The target is arginine decarboxylase.

Target sequence: MYLPKKIVLTSGYGVSDTELNSFDNALINAGINDFNLVKVSSIAPKGFSFADSNFLKNLKRGTVLHCILARYTTKLEENIASAICLLKTNDIGLITEYSGACTEKYAREMVLKMAETMCSQRSLKKEEVYFTSIEYKAKKQFSTVISACILV

Starting minibinder sequence: GEEQLRRLAELRPQVMINFLYAMMEENNEIREDYLEAVERGGESDELYREYAARVEAFERYAEERSKEIDAAFDAMEEEVRRQ

Folding the sequences together gives this model.
């Protein structure tokens, strides 16, 4: 049983001849390659802090990391985006994600509204909003965008 | 009164979340229409421009409608507080 203390927010994109490798390239671009990512739902603990920029680089490859992950892959010509919102409240943090064939602006608006709705449902007080997001104008090759909130 | 404000506070997030899900579904439909058109006749600059314009118009609509929902609840809450 484990309570994370630190958060990393990161985004990345990747392009390849295969869907799998486009995703792997996105992980490399985001700096979260070579870990075992385990998806969790939507909650950050009270009192979280952000990890420094070298924290993940110092972890052994194959380390299990819990994350919230937005990912979207296409092989069509279209604009794709992913976003994560971390909404700090007077208690827990609320984490939302969205990805799709859309603009980064739209993805950011969606995750913000989703987080604000979760906050309102819990009668919590919104204190601060953090984002990580990316967009990419895909061409006729597998292209993946990701955004991740890593809990450590 | 307090009861009316509580009921509005309960309803507001329900309306917003239902709206957000409806927007996700409509975005998927716009993309599915594009995929079907590509399957029938292949990609073209004209088809892509039509798709991109539709996405842009949809994103503006979603933003404006979200603001209208918030404004409607703000107005209802203000009216109740004046009572």

All structures and binding outcomes here are computed predictions, and none has been measured.

The binder's Ile17 only grazes target Thr117. Does Ile17Phe improve complementarity at the interface?

Prediction: No, modelled binding worsens greatly, and Ile17 stays. The mutant cannot be placed reliably on the target. The larger ring may be hard to accommodate in this particular design, but the contacts give no clear cause.

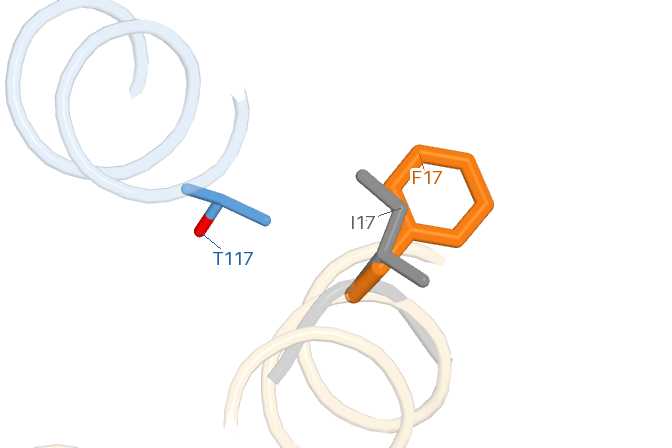
Ile17Phe overlaid on the earlier pose near target Thr117, with the old side chain gray, the new one orange and target residues blue. Here and below, any dashes link polar atoms that lie close in one sampled model; the discussion ignores those that don't recur across predictions.

Binder Arg31 hydrogen-bonds to target Tyr72 and forms a salt bridge with Glu78. I need a binder at least as good as the starting design. Does Arg31His clear that bar?

Prediction: Yes, it is expected to surpass it by far, and the change is kept. His31 hydrogen-bonds to target Glu78 and rests against Ala101, although binder Leu35 loses touch with target Leu76. The compact ring probably fits these strands better while still giving the carboxylate a partner.

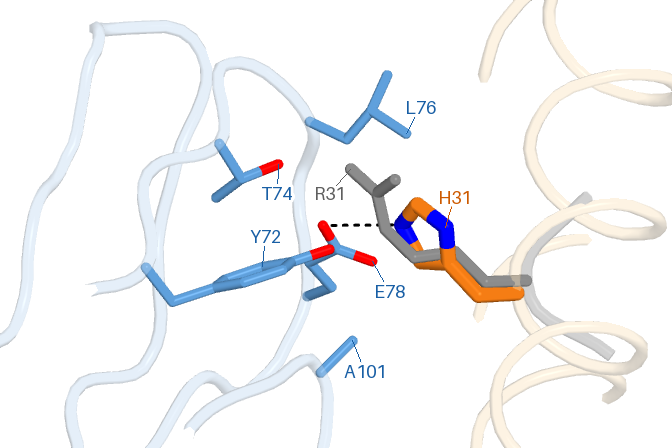
Arg31His among target Tyr72, Glu78 and Ala101.

Binder Ser66 makes only faint contact with target Lys113. In deciding what to keep, should we expect Ser66Ile to bind worse than the best design so far?

Prediction: No, about the same, so Ser66 stays. Ile66 lies against target Lys113, binder Asn27 gains a hydrogen bond to target Tyr98, and binder Leu35 regains target Leu76. Added contacts need not bring a predicted gain.

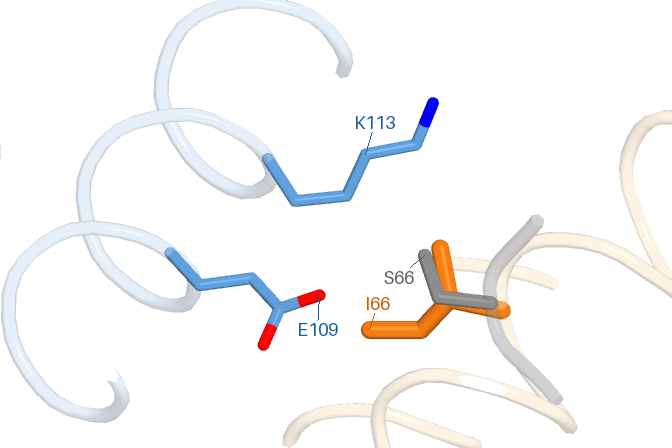
Ser66Ile beside target Glu109 and Lys113.

Binder Met23 grazes target Tyr106, and binder Glu43 hydrogen-bonds to the backbone of target Glu77, near its like charge. Binder Glu59 hydrogen-bonds to target Thr103 and leans on Tyr106, while binder Glu63 pairs with target Lys105 and lies against Glu109. Would you estimate that Met23His/Glu43Lys/Glu59Lys/Glu63Asp improves, impairs or maintains binding?

Prediction: It likely impairs binding severely and is dropped. No dependable complex emerges. Losing Glu59's hydrogen bonds is a plausible cause, though the changes cannot be separated.

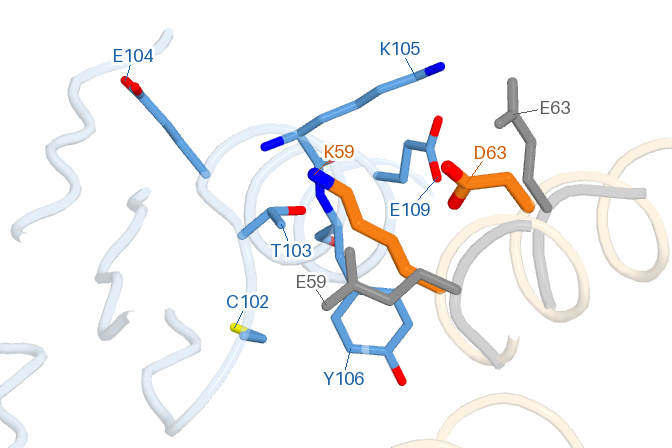
Glu59Lys and Glu63Asp overlaid on the earlier pose near target Thr103, Lys105, Tyr106 and Glu109.

Binder Pro13 lightly brushes target Thr117 and Ser120. Is the binder predicted to be worse after Pro13Phe than the best design so far?

Prediction: Yes, much worse, and the change is discarded. Phe13 packs against target Thr117 and Gln121, and binder Leu35 meets target Leu76. These contacts do not explain the loss, though an aromatic ring may be too bulky here.

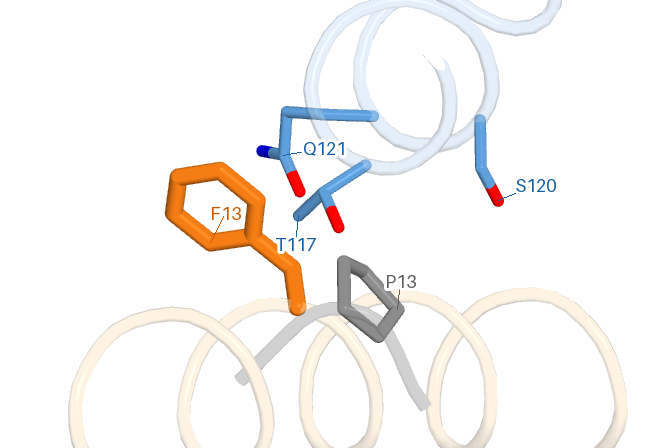
Pro13Phe beside target Thr117, Ser120 and Gln121.

Binder Leu20 nestles among target Met110, Lys113 and Met114. Binder Tyr34 rests on target Leu76 and hydrogen-bonds to Glu77's backbone, and binder Glu63 pairs with target Lys105 beside Glu109. Evaluate Leu20Pro/Tyr34Phe/Glu63Leu: better binder, worse binder or equivalent?

Prediction: A worse binder in the model, so it is not kept. Of those target partners, Pro20 retains only Met114, Phe34 keeps Leu76 but loses the hydrogen bond, and Leu63 touches Lys105 and Glu109 without a salt bridge. Binder Tyr51 also loses its hydrogen bond to target Glu78. These losses, and proline's tendency to disrupt helices, probably outweigh new contacts from binder Phe19 and Met23.

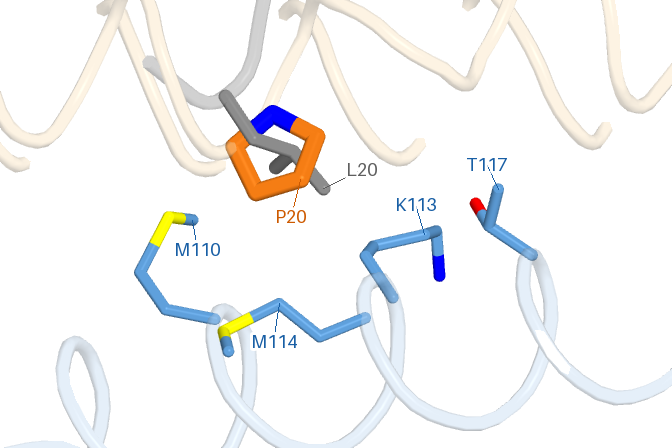
Leu20Pro facing target Met110, Lys113 and Met114.

Binder Pro13 skims target Thr117 and Ser120, binder Arg40 has no lasting target contact, and binder Phe58 leans on target Tyr106. Does Pro13Ile/Arg40Ala/Phe58His improve complementarity?

Prediction: Yes, computed binding improves, and all three changes carry forward. Ile13 packs against target Ser120 and Gln121, His58 adds a hydrogen bond to target Tyr106 while still lying against it, and Ala40 remains unengaged. Binder Ile17 settles on target Thr117, and hydrogen bonds join binder Met23's backbone to target Tyr106 and binder Asn27 to target Ala101's backbone. Both packing and polar pairing may help, but no single change can be credited.

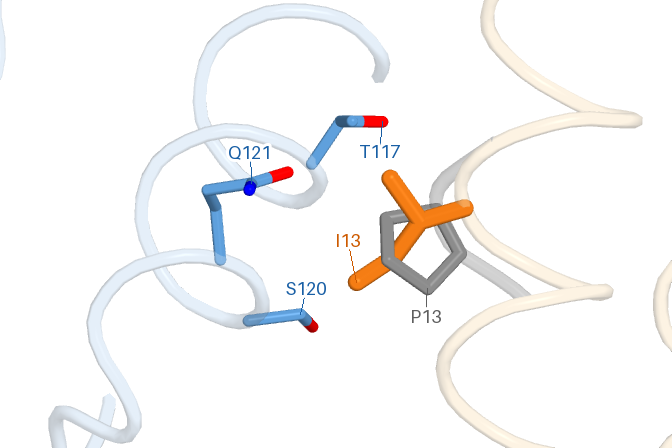
Pro13Ile beside target Thr117, Ser120 and Gln121.

Binder Met24 sits against target Tyr98, Met110 and Met114. I need to at least match the best design so far. Does Met24Tyr manage that?

Prediction: No, it is expected to fall far short and is set aside. The model finds no convincing bound arrangement. This largely nonpolar patch may have no room or partner for tyrosine's hydroxyl.

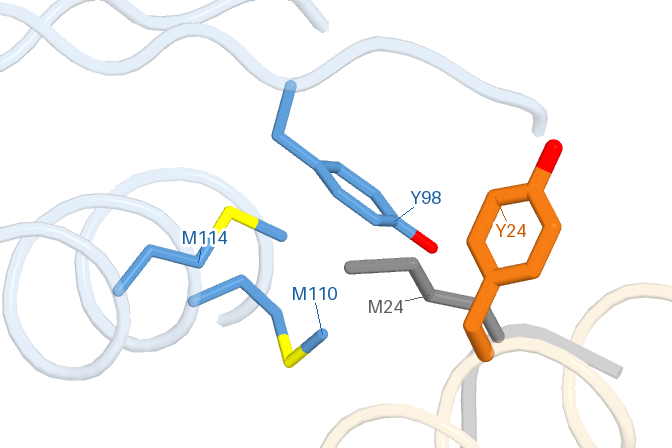
Met24Tyr among target Tyr98, Met110 and Met114.

Binder Tyr34 covers target Leu76 and hydrogen-bonds to Glu77's backbone. As we choose what to keep, may I ask whether Tyr34Glu is expected to bind worse than the best design so far?

Prediction: Yes, worse, so Tyr34 stays. Glu34 still touches target Leu76, but loses the hydrogen bond and brings negative charge close to target Glu78, which loses contact with binder Tyr51. Repulsion from this acidic stretch is a likely reason.

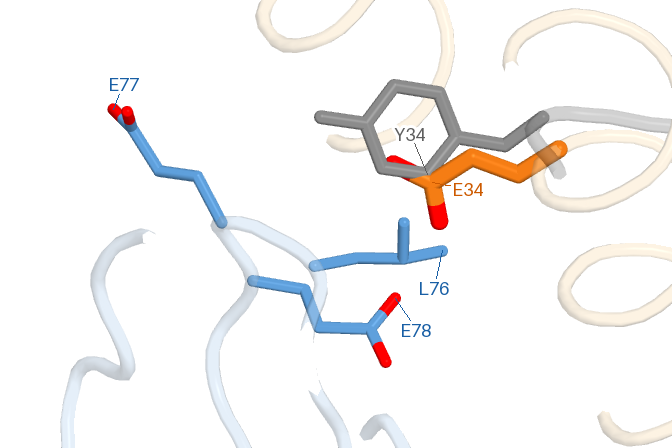
Tyr34Glu beside target Leu76, Glu77 and Glu78.

Binder Ile13 touches target Ser120 and Gln121, and binder Leu20 touches target Met110, Lys113 and Met114. Binder Met23's backbone hydrogen-bonds to target Tyr106, and binder Glu63 pairs with target Lys105. Is Ile13Met/Leu20Ile/Met23Tyr/Glu63Tyr estimated to improve, impair or maintain binding?

Prediction: It likely impairs binding greatly and is rejected. Its position on the target is uncertain. Reshaping several side chains along one target helix may spoil the fit, but no change is singled out.

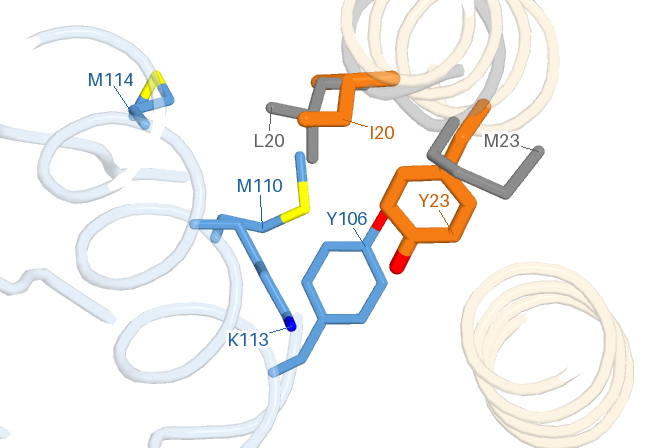
Leu20Ile and Met23Tyr overlaid on the earlier pose near target Tyr106, Met110, Lys113 and Met114.

Binder Met24 contacts target Tyr98, Met110 and Met114. Binder Asn27 and Glu59 hydrogen-bond to target Ala101 and Thr103 respectively, and binder Glu63 pairs with target Lys105. Is the binder predicted to be worse after Met24Gln/Asn27Gln/Glu59Lys/Glu63Ser than the best design so far?

Prediction: Yes, far worse, and none of the changes is kept. No reliable complex is found. A polar amide in the nonpolar patch and disrupted hydrogen bonds could each contribute.

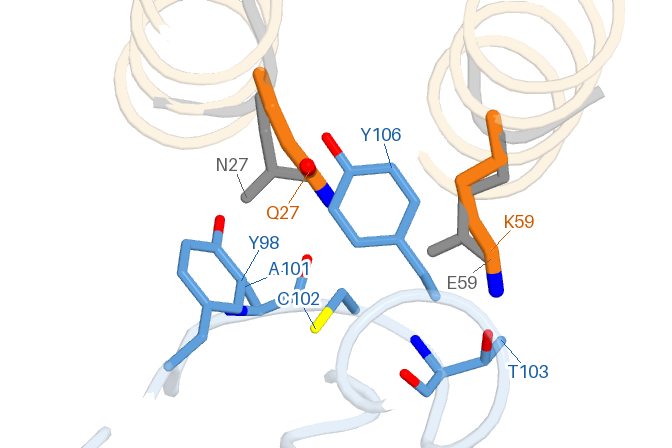
Glu59Lys and Asn27Gln overlaid on the earlier pose near target Tyr98, Ala101, Thr103 and Tyr106.

Binder Ala9 has no regular target partner, while binder Ile17 rests on target Thr117. Binder Glu63 pairs with target Lys105, and binder Ser66 grazes target Lys113. Does Ala9Lys/Ile17Phe/Glu63Ala/Ser66Ile improve complementarity?

Prediction: Yes, modelled binding improves, making this the best design so far. Phe17 spreads across target Met114, Thr117, Met118 and Gln121. Ile66 meets target Lys113, Ala63 just reaches target Glu109, and Lys9 stays unengaged. Binder Met16 and Tyr21 also join the packing. Broader nonpolar contact may outweigh the lost salt bridge. Ile17Phe alone fared badly in the starting design, so its effect seems to depend on other changes, perhaps including nearby Pro13Ile.

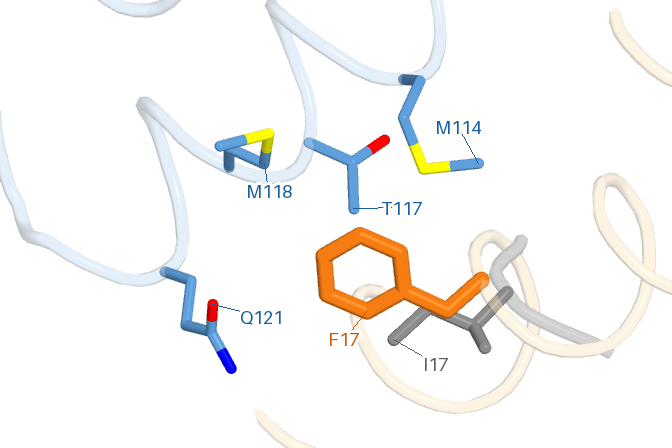
Ile17Phe against target Met114, Thr117, Met118 and Gln121.

Binder Met24 now touches target Tyr98 and Met110. If the best design so far sets the bar, does Met24Phe reach it?

Prediction: Yes, it is expected to roughly match it, but without a gain Met24 stays. Phe24 keeps both partners and adds target Met114. A ring appears to fit, suggesting that tyrosine's hydroxyl was the earlier problem, although the surrounding design has since changed.

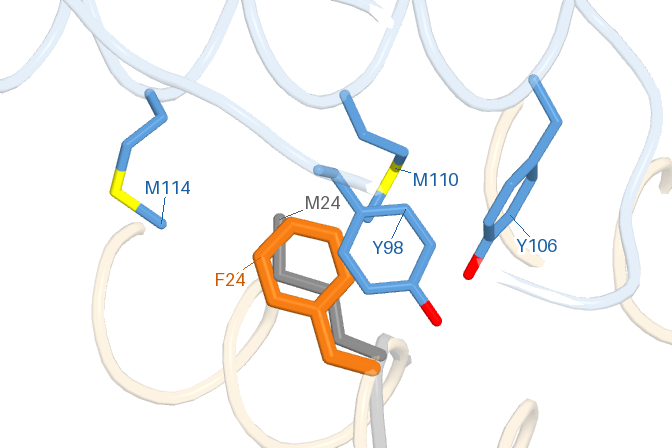
Met24Phe among target Tyr98, Met110 and Met114.

Binder Leu20 still lies among target Met110, Lys113 and Met114. In choosing designs to keep, should we expect Leu20Tyr to bind worse than the best design so far?

Prediction: Yes, far worse, so Leu20 stays. The mutant has no trustworthy placement on the target. Tyrosine's long, rigid side chain probably crowds a site that leucine fills well.

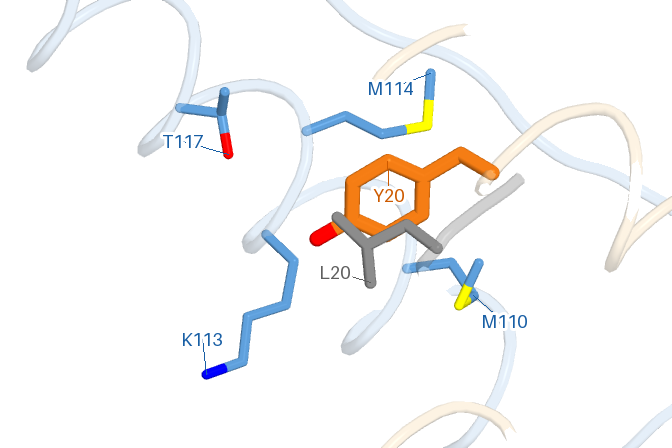
Leu20Tyr facing target Met110, Lys113 and Met114.

Binder Leu20 touches target Met110, Lys113 and Met114, sharing the last with binder Tyr21. Binder Glu43 lies on target Lys140 near Glu77, and binder His58 hydrogen-bonds to target Tyr106. Would you estimate that Leu20Phe/Tyr21His/Glu43Arg/His58Ala improves, impairs or maintains binding?

Prediction: It likely impairs binding sharply and is dropped. No clear binding mode emerges. Crowding at binder position 20 and loss of the His58 hydrogen bond are both possible causes.

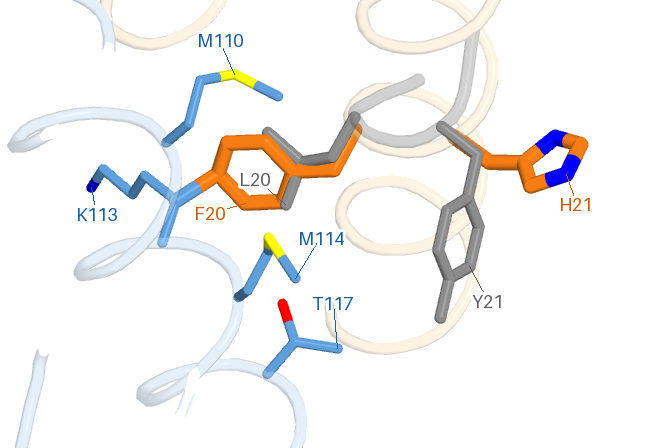
Leu20Phe and Tyr21His near target Met110, Lys113 and Met114.

Binder Tyr21 touches target Met114, binder Asn27 hydrogen-bonds to target Tyr98 and Ala101's backbone, and binder Tyr34 engages target Leu76 and Glu77's backbone. Evaluate Tyr21Leu/Asn27Leu/Tyr34Ala: better binder, worse binder or equivalent?

Prediction: A much worse binder by computation, so it is not kept. The complex cannot be modelled with confidence. Leu27 and Ala34 cannot form side-chain hydrogen bonds, which may account for part of the loss.

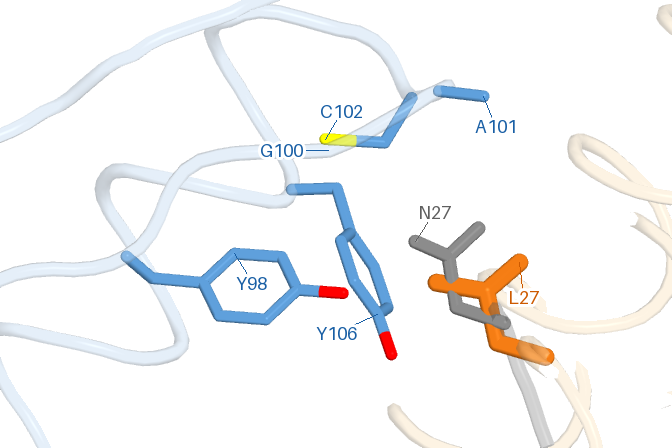
Asn27Leu overlaid on the earlier pose near target Tyr98, Ala101 and Tyr106.

Which design is best overall? The one carrying Ala9Lys/Pro13Ile/Ile17Phe/Arg31His/Arg40Ala/Phe58His/Glu63Ala/Ser66Ile has a confidently modelled interface and is predicted to bind far better than the start.

Final sequence: GEEQLRRLKELRIQVMFNFLYAMMEENNEIHEDYLEAVEAGGESDELYREYAARVEAHERYAAERIKEIDAAFDAMEEEVRRQ

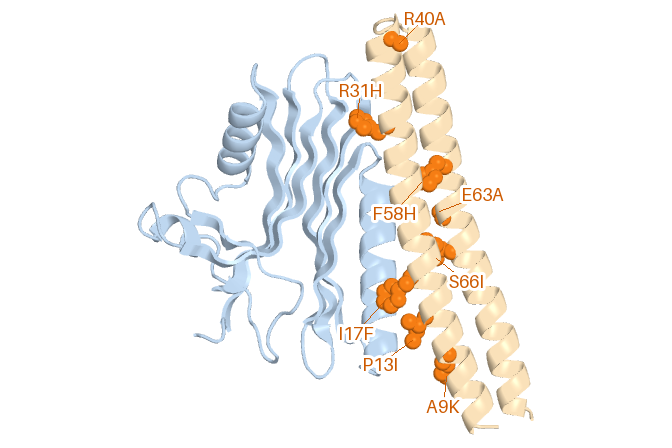
The final complex, with the target pale blue, the binder pale orange and side chains that differ from the start as orange spheres.

What does this target want from a binder? Along the target helix from Met110 to Gln121, the predictions favor well-fitted nonpolar binder side chains: isoleucine at 13, leucine at 20, and methionine or phenylalanine at 24. Phenylalanine at 17 is favored only in company with other changes.

Elsewhere they favor hydrogen bonding. Binder His31, the only change to bring a gain by itself, engages target Tyr72 and Glu78. Binder Asn27 meets target Tyr98 and Ala101, while binder His58 and Glu59 meet target Tyr106 and Thr103. Binder Tyr34 and Tyr51 offer uncharged partners to target Glu77 and Glu78.

The predictions argue against phenylalanine at binder position 13, tyrosine at 20 or 24, and negative charge at 34. Other replacements of binder Leu20, or of Asn27 or Glu59, also look risky, though that evidence comes only from combined changes.